# Side-chain swaps in a minibinder against ribosomal protein uS15

The target is the bacterial small ribosomal subunit protein uS15.

Target sequence: MSLTAETKKEVFKKHNSKEADTGTAEGQIALFTAKIAEITEHLKANKKDLASQRALVLIVGRRRRLLKYLHSKDIERYRAIIKKLNLRK

Starting binder sequence: DEEEKEKKKKARQAMDTLLDKIDELMEILEENDDEEDQEKAYEKARNEIIEEVKDLSEEDRKYFIHLFKRLYKIARRRNRRERRRRRRKKND

Folding the sequences together gives this model.
């Protein structure tokens, strides 16, 4: 099962992520987290989809870099997004 | 049923653990360019995944272990390719 376009919109909206906020770490972290969930559901049904496996690694890496950026710039925002999205670290 | 919900919860937890391990291995790949150390870290994480999924069905156990191996190999190949690009640029 994949994340619908409507559900992706709602995740983005909840973080107040508009064009001005597309560069914000929190908005992008939330979007990548939703994409990771979508890809992992897709892979359960399509276990040999190499393109999706490569996309998963790429997106996990991009989210990691944003989390490291936020951790270095504003630890309270980092802790807030970790708690909000139920992420480790 | 409660038992079925618990099995789904365990499978979700296993996926979350798998993704966390991949994230940790990606950091090790960036920080430590010793291939033997990278492979030791991978093997340790793989054994932890095996233990995490041991109570799941045989199909799910095989799926998670296989997926973890593929994701690590993808991450390793990307890391080694990027290191080669940096080395070439620096030598120019």
């Amino acid at each position: 099962m994949s994340l619908t376009a409507e559900t992706k919109k709602e995740v983005f909206k909840k973080h107040n992520s508009k064009e001005a906020d597309t560069g914000t770490a929190e908005g992008q972290i939330a979007l990548f987290t939703a994409k990771i969930a979508e890809i992992t559901e897709h892979l359960k049904a399509n276990k040999k989809d190499l393109a999706s496996q490569r996309a998963l690694v790429l997106i996990v890496g991009r989210r990691r870099r944003l989390l490291k950026y936020l951790h270095s710039k504003d630890i309270e925002r980092y802790r807030a997004i970790i708690k909000k999205l139920n992420l480790r670290k | 049923d409660e038992e079925e919900k618990e099995k789904k919860k365990k499978a979700r937890q296993a996926m979350d653990t798998l993704l966390d391990k991949i994230d940790e291995l990606m950091e090790i790949l960036e920080e430590n360019d010793d291939e033997e150390d990278q492979e030791k870290a991978y093997e340790k994480a793989r054994n932890e995944i095996i233990e995490e999924v041991k109570d799941l069905s045989e199909e799910d156990r095989k799926y998670f272990i296989h997926l973890f191996k593929r994701l690590y190999k993808i991450a390793r190949r990307r890391n080694r390719r990027e290191r080669r690009r940096r080395r070439r640029k620096k030598n120019d």

All structures and binding changes described here are computed predictions, not laboratory measurements.

## Tyr63→Asp and Ile74→Asn

Swapping Tyr63→Asp and Ile74→Asn in the binder's third helix is predicted to weaken binding. Asp63 still rests against target Lys47, as the tyrosine does, but the salt bridge from binder Glu59 to that lysine disappears. Where Ile74 fits against target Gln53, Arg54 and Val57, the polar Asn74 only grazes them. Either swap could be responsible, and the starting design remains the parent.

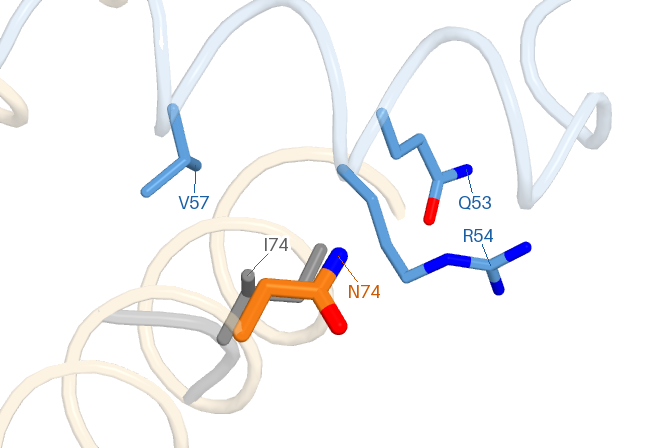
Ile74→Asn beside target Gln53, Arg54 and Val57, with the old side chain gray, the new one orange and target residues blue. Dashes in these pictures mark polar contacts in a single prediction; the description keeps to bonds found in a majority of the models.

## Ile74→Met

With Ile74→Met alone, predicted affinity decreases. Methionine meets the same target residues, Gln53, Arg54 and Val57, so these contacts do not explain the loss. The stiffer, branched isoleucine may simply fit better, and it stays.

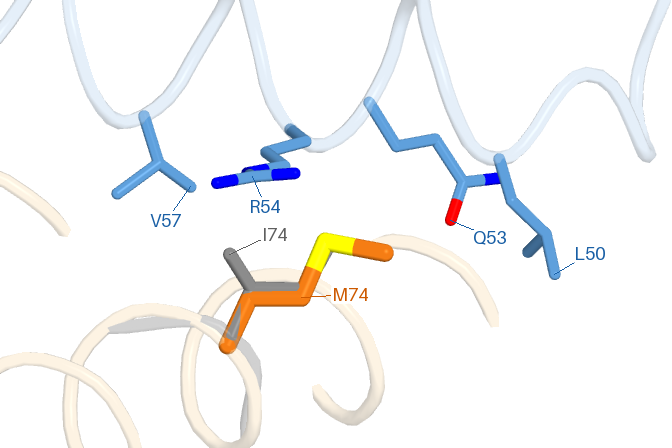
Ile74→Met with target Leu50, Gln53, Arg54 and Val57.

## Gln13→Glu

Gln13→Glu, in the binder's first helix, is predicted to be harmless, but brings no gain and is not kept. Neither side chain makes lasting contact with the target. A salt bridge from binder Glu30 to target Arg65 is lost, as in both earlier variants, which suggests that this pairing matters little.

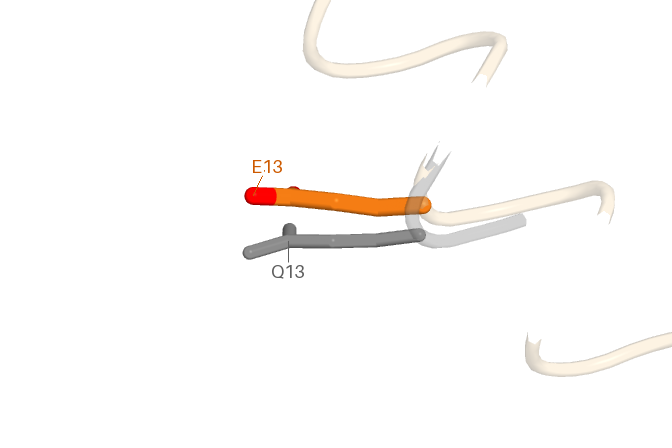
Gln13→Glu, with no target residue near enough to draw.

## Ile22→Leu

The first-helix swap Ile22→Leu is predicted to strengthen binding. Neither isomer steadily touches the target, but binder Leu19 gains contact with target Thr40, and binder Met26 with target Val60. The effect is probably indirect, perhaps an adjustment in how the helix sits. This variant becomes the parent.

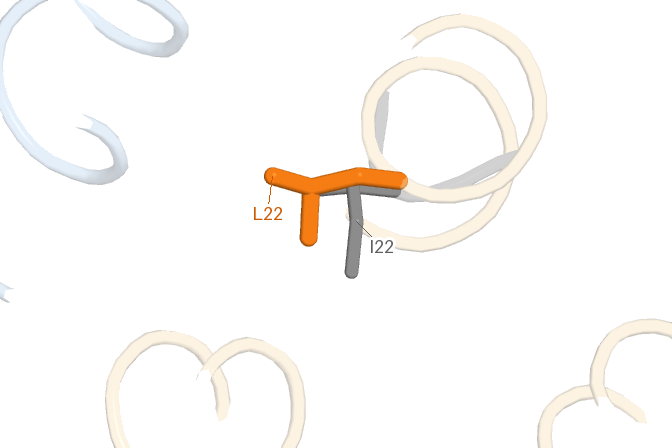
Ile22→Leu, with no target residue within drawing range.

## Arg70→Ser and Leu71→Met

Together, Arg70→Ser and Leu71→Met in the third helix are predicted to be harmful. Serine keeps a hydrogen bond to target Gln53 but lacks the long arginine's packing against Leu50 and Gln53. Met71 holds on to target Leu56 and Val57 while losing Gln53, and the contacts gained with Leu22 also lapse. Thinner packing is a plausible cause, and both swaps are dropped.

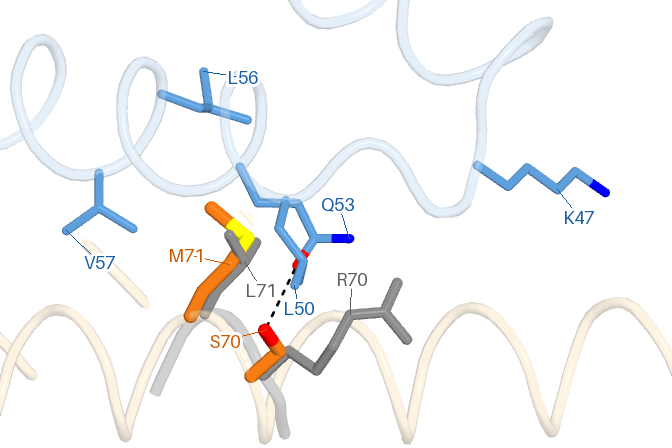
Arg70→Ser and Leu71→Met with target Lys47, Leu50, Gln53, Leu56 and Val57.

## Asp23→Glu and Ala75→Val

Predicted affinity increases with Asp23→Glu in the first helix and Ala75→Val in the third. The parent's Asp23 lies against target Arg64. One methylene longer, Glu23 instead touches target Val60 and forms salt bridges with Arg63 and Arg88. Val75 settles onto target Val57, which alanine hardly reaches.

Nearby, binder Met26 adds contacts with target Gly61 and Arg64, and binder Glu27 pairs with Arg64. Better charge pairing and fuller nonpolar packing may both contribute, though their shares cannot be separated. Both swaps join Leu22 in the new parent.

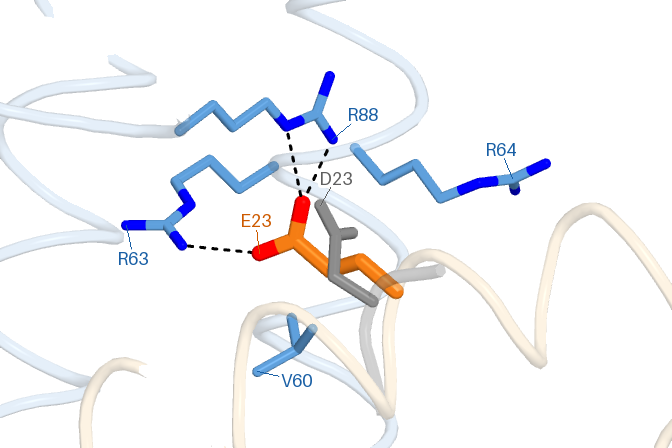
Asp23→Glu with target Val60, Arg63, Arg64 and Arg88.

## Leu67→Ser and Val75→Met

The third-helix pair Leu67→Ser and Val75→Met is predicted to weaken binding. The small serine gives up leucine's contact with target Gln53, while Met75 still meets target Val57. The lost packing is the visible change, although methionine could also fit less well than valine. The parent is retained.

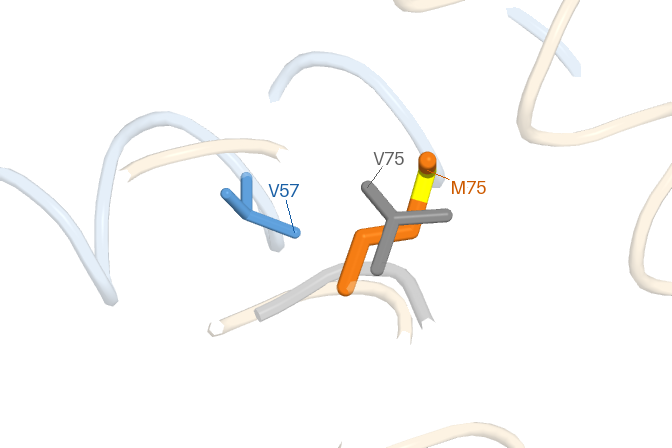
Val75→Met next to target Val57.

## Met26→Gln and Tyr63→Phe

Predicted affinity decreases sharply when Met26→Gln accompanies Tyr63→Phe. From the first helix, Met26 spreads across target Val57, Val60, Gly61 and Arg64. Glutamine, similar in length but polar, replaces this with a hydrogen bond to Arg64. Phe63 keeps the tyrosine's contacts with target Leu43 and Lys47 and adds Lys44, making position 26 the likelier cause. Neither swap is kept.

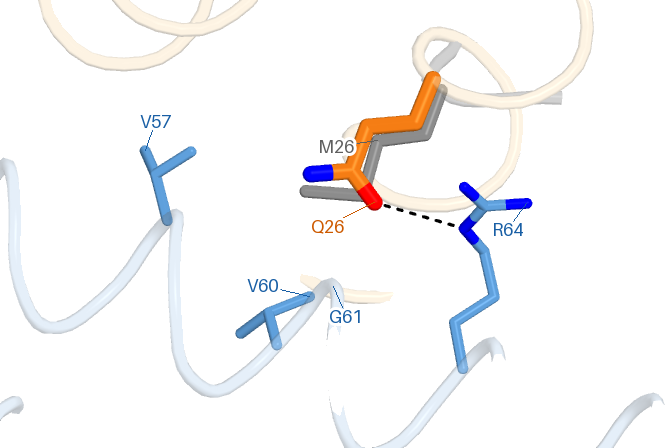
Met26→Gln with target Val57, Val60, Gly61 and Arg64.

## Met26→Gln and Glu27→Asp

Combining Met26→Gln with the adjacent Glu27→Asp is predicted to be very harmful. The shorter acid preserves the salt bridges to target Arg64 and Lys68. Gln26 touches and hydrogen-bonds to Arg64, but again loses target Val57, Val60 and Gly61. A hydrogen bond seems a poor substitute for covering this nonpolar patch, and the parent stands.

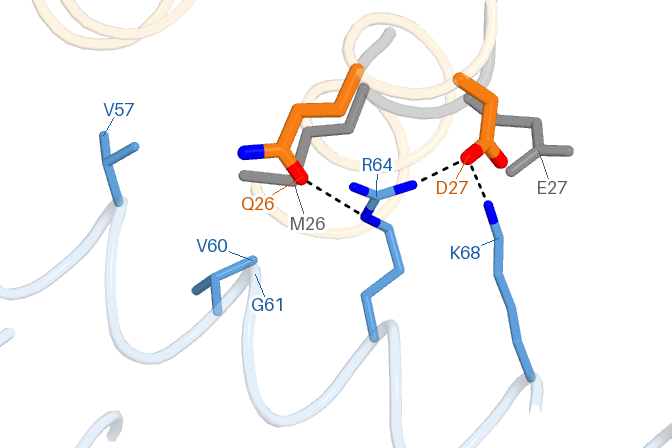
Met26→Gln and Glu27→Asp with target Val57, Val60, Gly61, Arg64 and Lys68.

## Gln13→Glu and Met26→Gln

Gln13→Glu with Met26→Gln is predicted to weaken binding greatly. Position 13 still has no lasting contact, Gln26 only brushes the patch that methionine covers, and binder Glu30 loses its bridge to target Lys68. Since Gln13→Glu alone is neutral in the starting design, this discarded variant points most clearly to Met26→Gln as the costly swap.

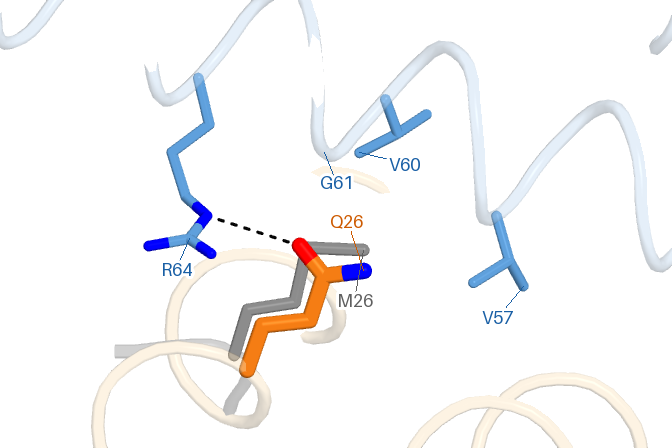
Met26→Gln beside target Val57, Val60, Gly61 and Arg64.

## Glu59→Gly and Tyr63→Trp

Predicted affinity is essentially unchanged by Glu59→Gly and Tyr63→Trp in the third helix. Glycine removes a salt bridge to target Lys47, while the larger ring keeps target Leu43 and Lys47 and also reaches Lys44. Both positions may be tolerant, or a gain may offset a loss. The swaps are not carried forward.

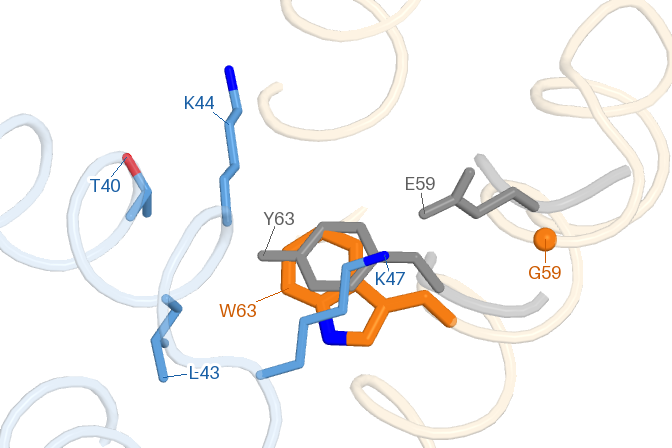
Glu59→Gly and Tyr63→Trp with target Thr40, Leu43, Lys44 and Lys47.

## Glu30→Tyr

On its own, the first-helix swap Glu30→Tyr is predicted to be harmful. The parent's Glu30 forms salt bridges with target Arg64 and Lys68, whereas the uncharged tyrosine finds no stable partner. The acid appears to suit this basic stretch of the target, and it is retained.

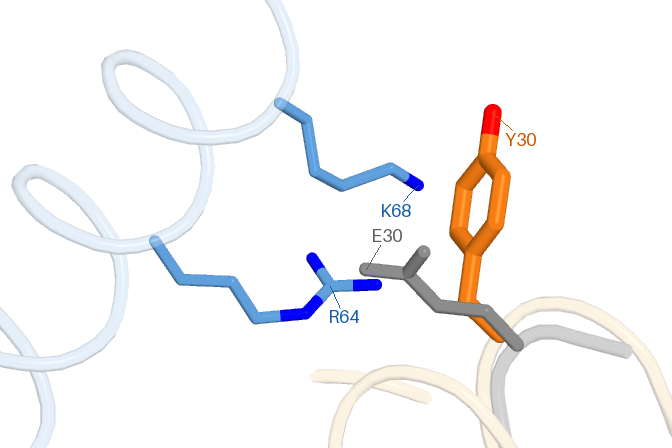
Glu30→Tyr with target Arg64 and Lys68.

## Glu23→Lys

The charge reversal Glu23→Lys is predicted to weaken binding. Lysine leans on target Arg64, giving up the contact with Val60 and the salt bridges to Arg63 and Arg88. A positive charge among these arginines probably adds repulsion to the lost attraction. Glu23 stays.

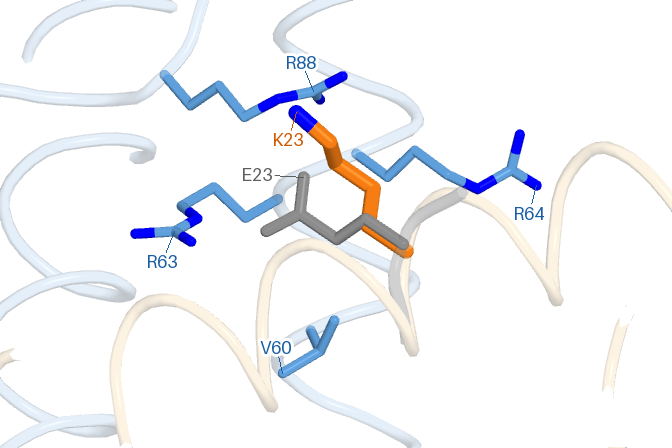
Glu23→Lys with target Val60, Arg63, Arg64 and Arg88.

## Leu19→Thr and Ile74→Asp

With Leu19→Thr in the first helix and Ile74→Asp in the third, predicted affinity decreases. Threonine loses leucine's packing against target Leu56 and makes only glancing contacts elsewhere. Asp74 keeps target Val57 but loses Gln53 and Arg54. Both swaps put a polar group where a hydrophobic one fits, so either may contribute, and neither is adopted.

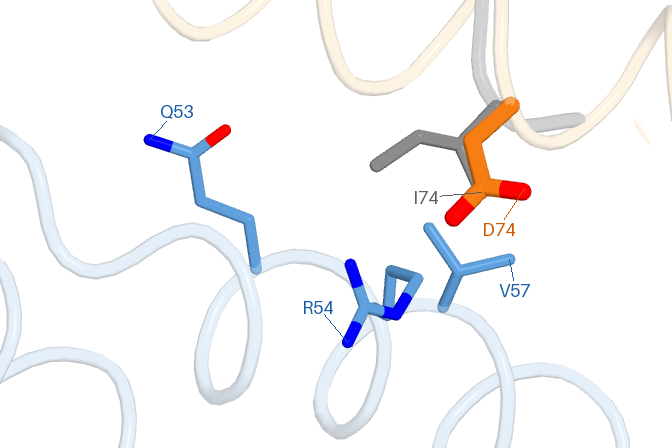
Ile74→Asp with target Gln53, Arg54 and Val57.

## Glu23→Ser and Met26→His

The variant carrying Glu23→Ser and Met26→His shows a large decrease in predicted affinity. Ser23 touches target Arg64 but has no charge to pair with Arg63 or Arg88. His26 retains only a faint contact with target Gly61. The first helix thus loses salt bridges and nonpolar packing at once, which may explain the size of the drop. The parent is unchanged.

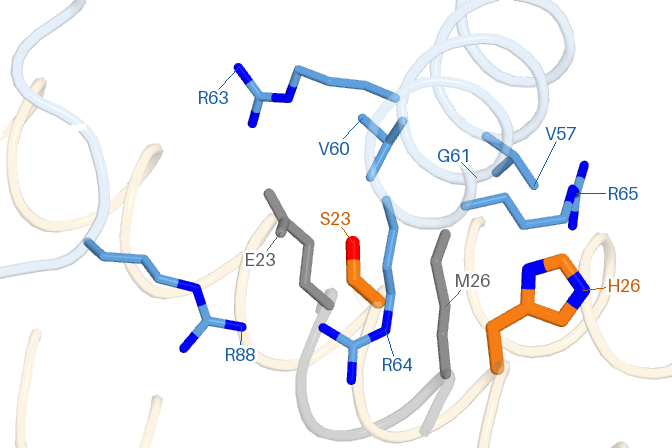
Glu23→Ser and Met26→His with target Val57, Val60, Gly61, Arg63, Arg64, Arg65 and Arg88.

## Glu27→Ile and Glu30→Ile

Glu27→Ile and Glu30→Ile, a helical turn apart, are predicted to weaken binding severely. Both glutamates pair with target Arg64 and Lys68, while Ile27 merely skims Arg64 and Ile30 has no lasting contact. Even the distant contacts of binder Glu59 with target Lys47 and binder Leu67 with target Gln53 vanish, suggesting that the acids help position the whole binder. Both glutamates stay.

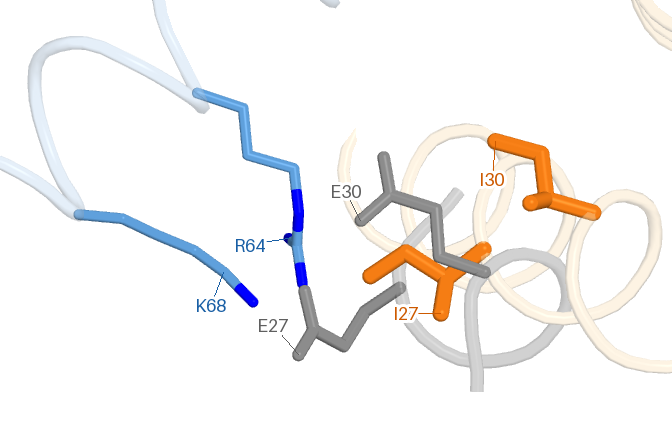
Glu27→Ile and Glu30→Ile with target Arg64 and Lys68.

## Glu27→Val

The single swap Glu27→Val is predicted to be harmful. Valine rests against target Arg64 but cannot form salt bridges with it or Lys68, and binder Glu30 loses its own bridge to Lys68. Nonpolar contact apparently cannot replace charge pairing here, and the variant is set aside.

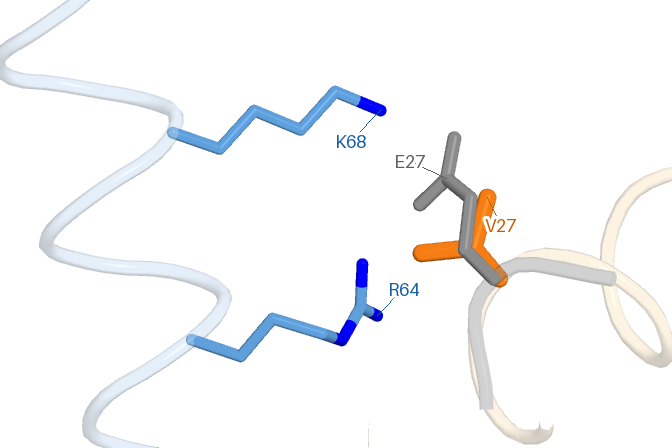
Glu27→Val with target Arg64 and Lys68.

## Met26→Trp and Glu59→Trp

Predicted affinity decreases with Met26→Trp and Glu59→Trp. Trp26 covers target Val57, Val60, Gly61 and Arg64 as methionine does, which may be why the loss is milder than in the glutamine and histidine variants. Trp59 trades a salt bridge to target Lys47 for packing, and binder Leu19 loses target Leu56. Added bulk may disturb the fit, but neither swap can be singled out, and neither is kept.

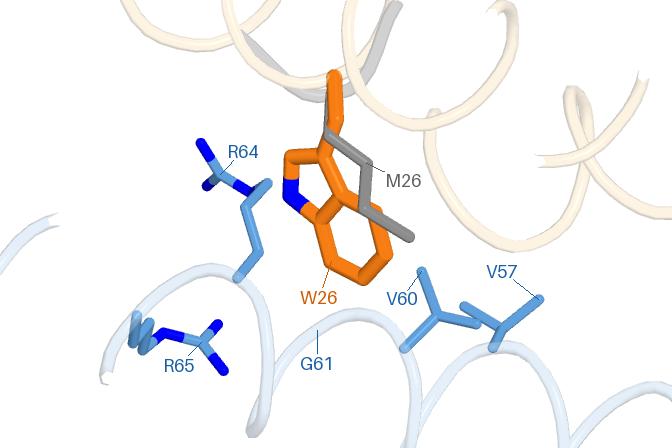
Met26→Trp with target Val57, Val60, Gly61, Arg64 and Arg65.

## Glu30→Tyr and Leu71→His

Pairing Glu30→Tyr with Leu71→His is predicted to be very harmful. The binder's placement is too uncertain for its contacts to be read. In the parent, Leu71 sits against target Gln53, Leu56 and Val57, a largely nonpolar site that probably suits histidine poorly. Glu30→Tyr alone costs less, so Leu71→His appears to add to the damage. The variant is dropped.

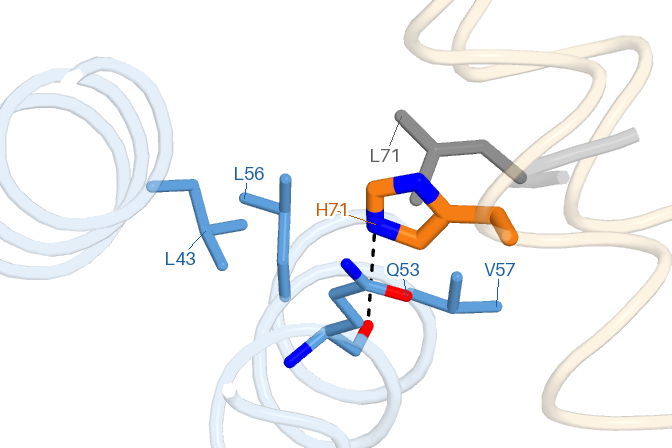
Leu71→His with target Leu43, Gln53, Leu56 and Val57.

## The resulting design

The best design carries Ile22→Leu, Asp23→Glu and Ala75→Val. Its predicted binding is far stronger than that of the starting design, and its interface is modelled with confidence.

Final binder sequence: DEEEKEKKKKARQAMDTLLDKLEELMEILEENDDEEDQEKAYEKARNEIIEEVKDLSEEDRKYFIHLFKRLYKIVRRRNRRERRRRRRKKND

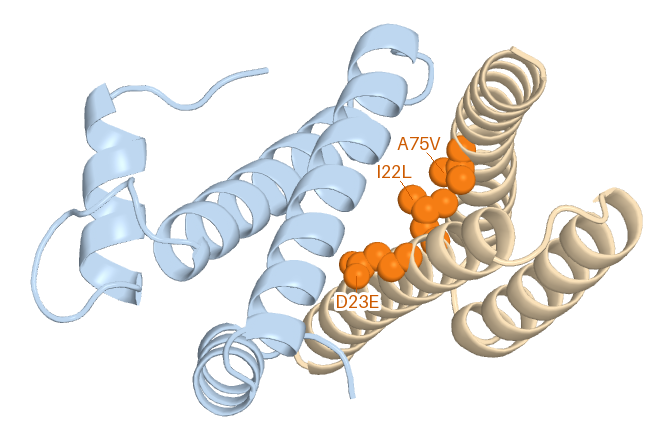
The whole final complex, with the target pale blue, the binder pale orange and side chains that differ from the start as orange spheres.

## What uS15 wants from a binder

The predictions favor a hydrophobic center bordered by acids. On the binder's first helix, position 26 does best as methionine, whose flexible, nonpolar chain covers target Val57, Val60 and Gly61. Binder Glu23 pairs with target Arg63 and Arg88, and binder Glu27 and Glu30 pair with target Arg64 and Lys68. Leucine is favored over isoleucine at position 22, despite having no steady contact of its own.

On the third helix, the favored design places aliphatic Leu71, Ile74 and Val75 around target Val57, with binder Leu67 and Arg70 against target Gln53. Binder Leu19 adds packing against target Leu56 from the first helix. Of these, only Ile74 is tested alone, so the other preferences are less certain. Positions 59 and 63 tolerate at least one joint change that keeps an aromatic ring at 63.

The predictions argue against polar side chains at 26, against removing the negative charge at 23, 27 or 30, and, more tentatively, against polar replacements at 19, 67, 71 and 74. Shape also seems to count, since a different hydrophobic residue can touch the same partners and still lower predicted affinity.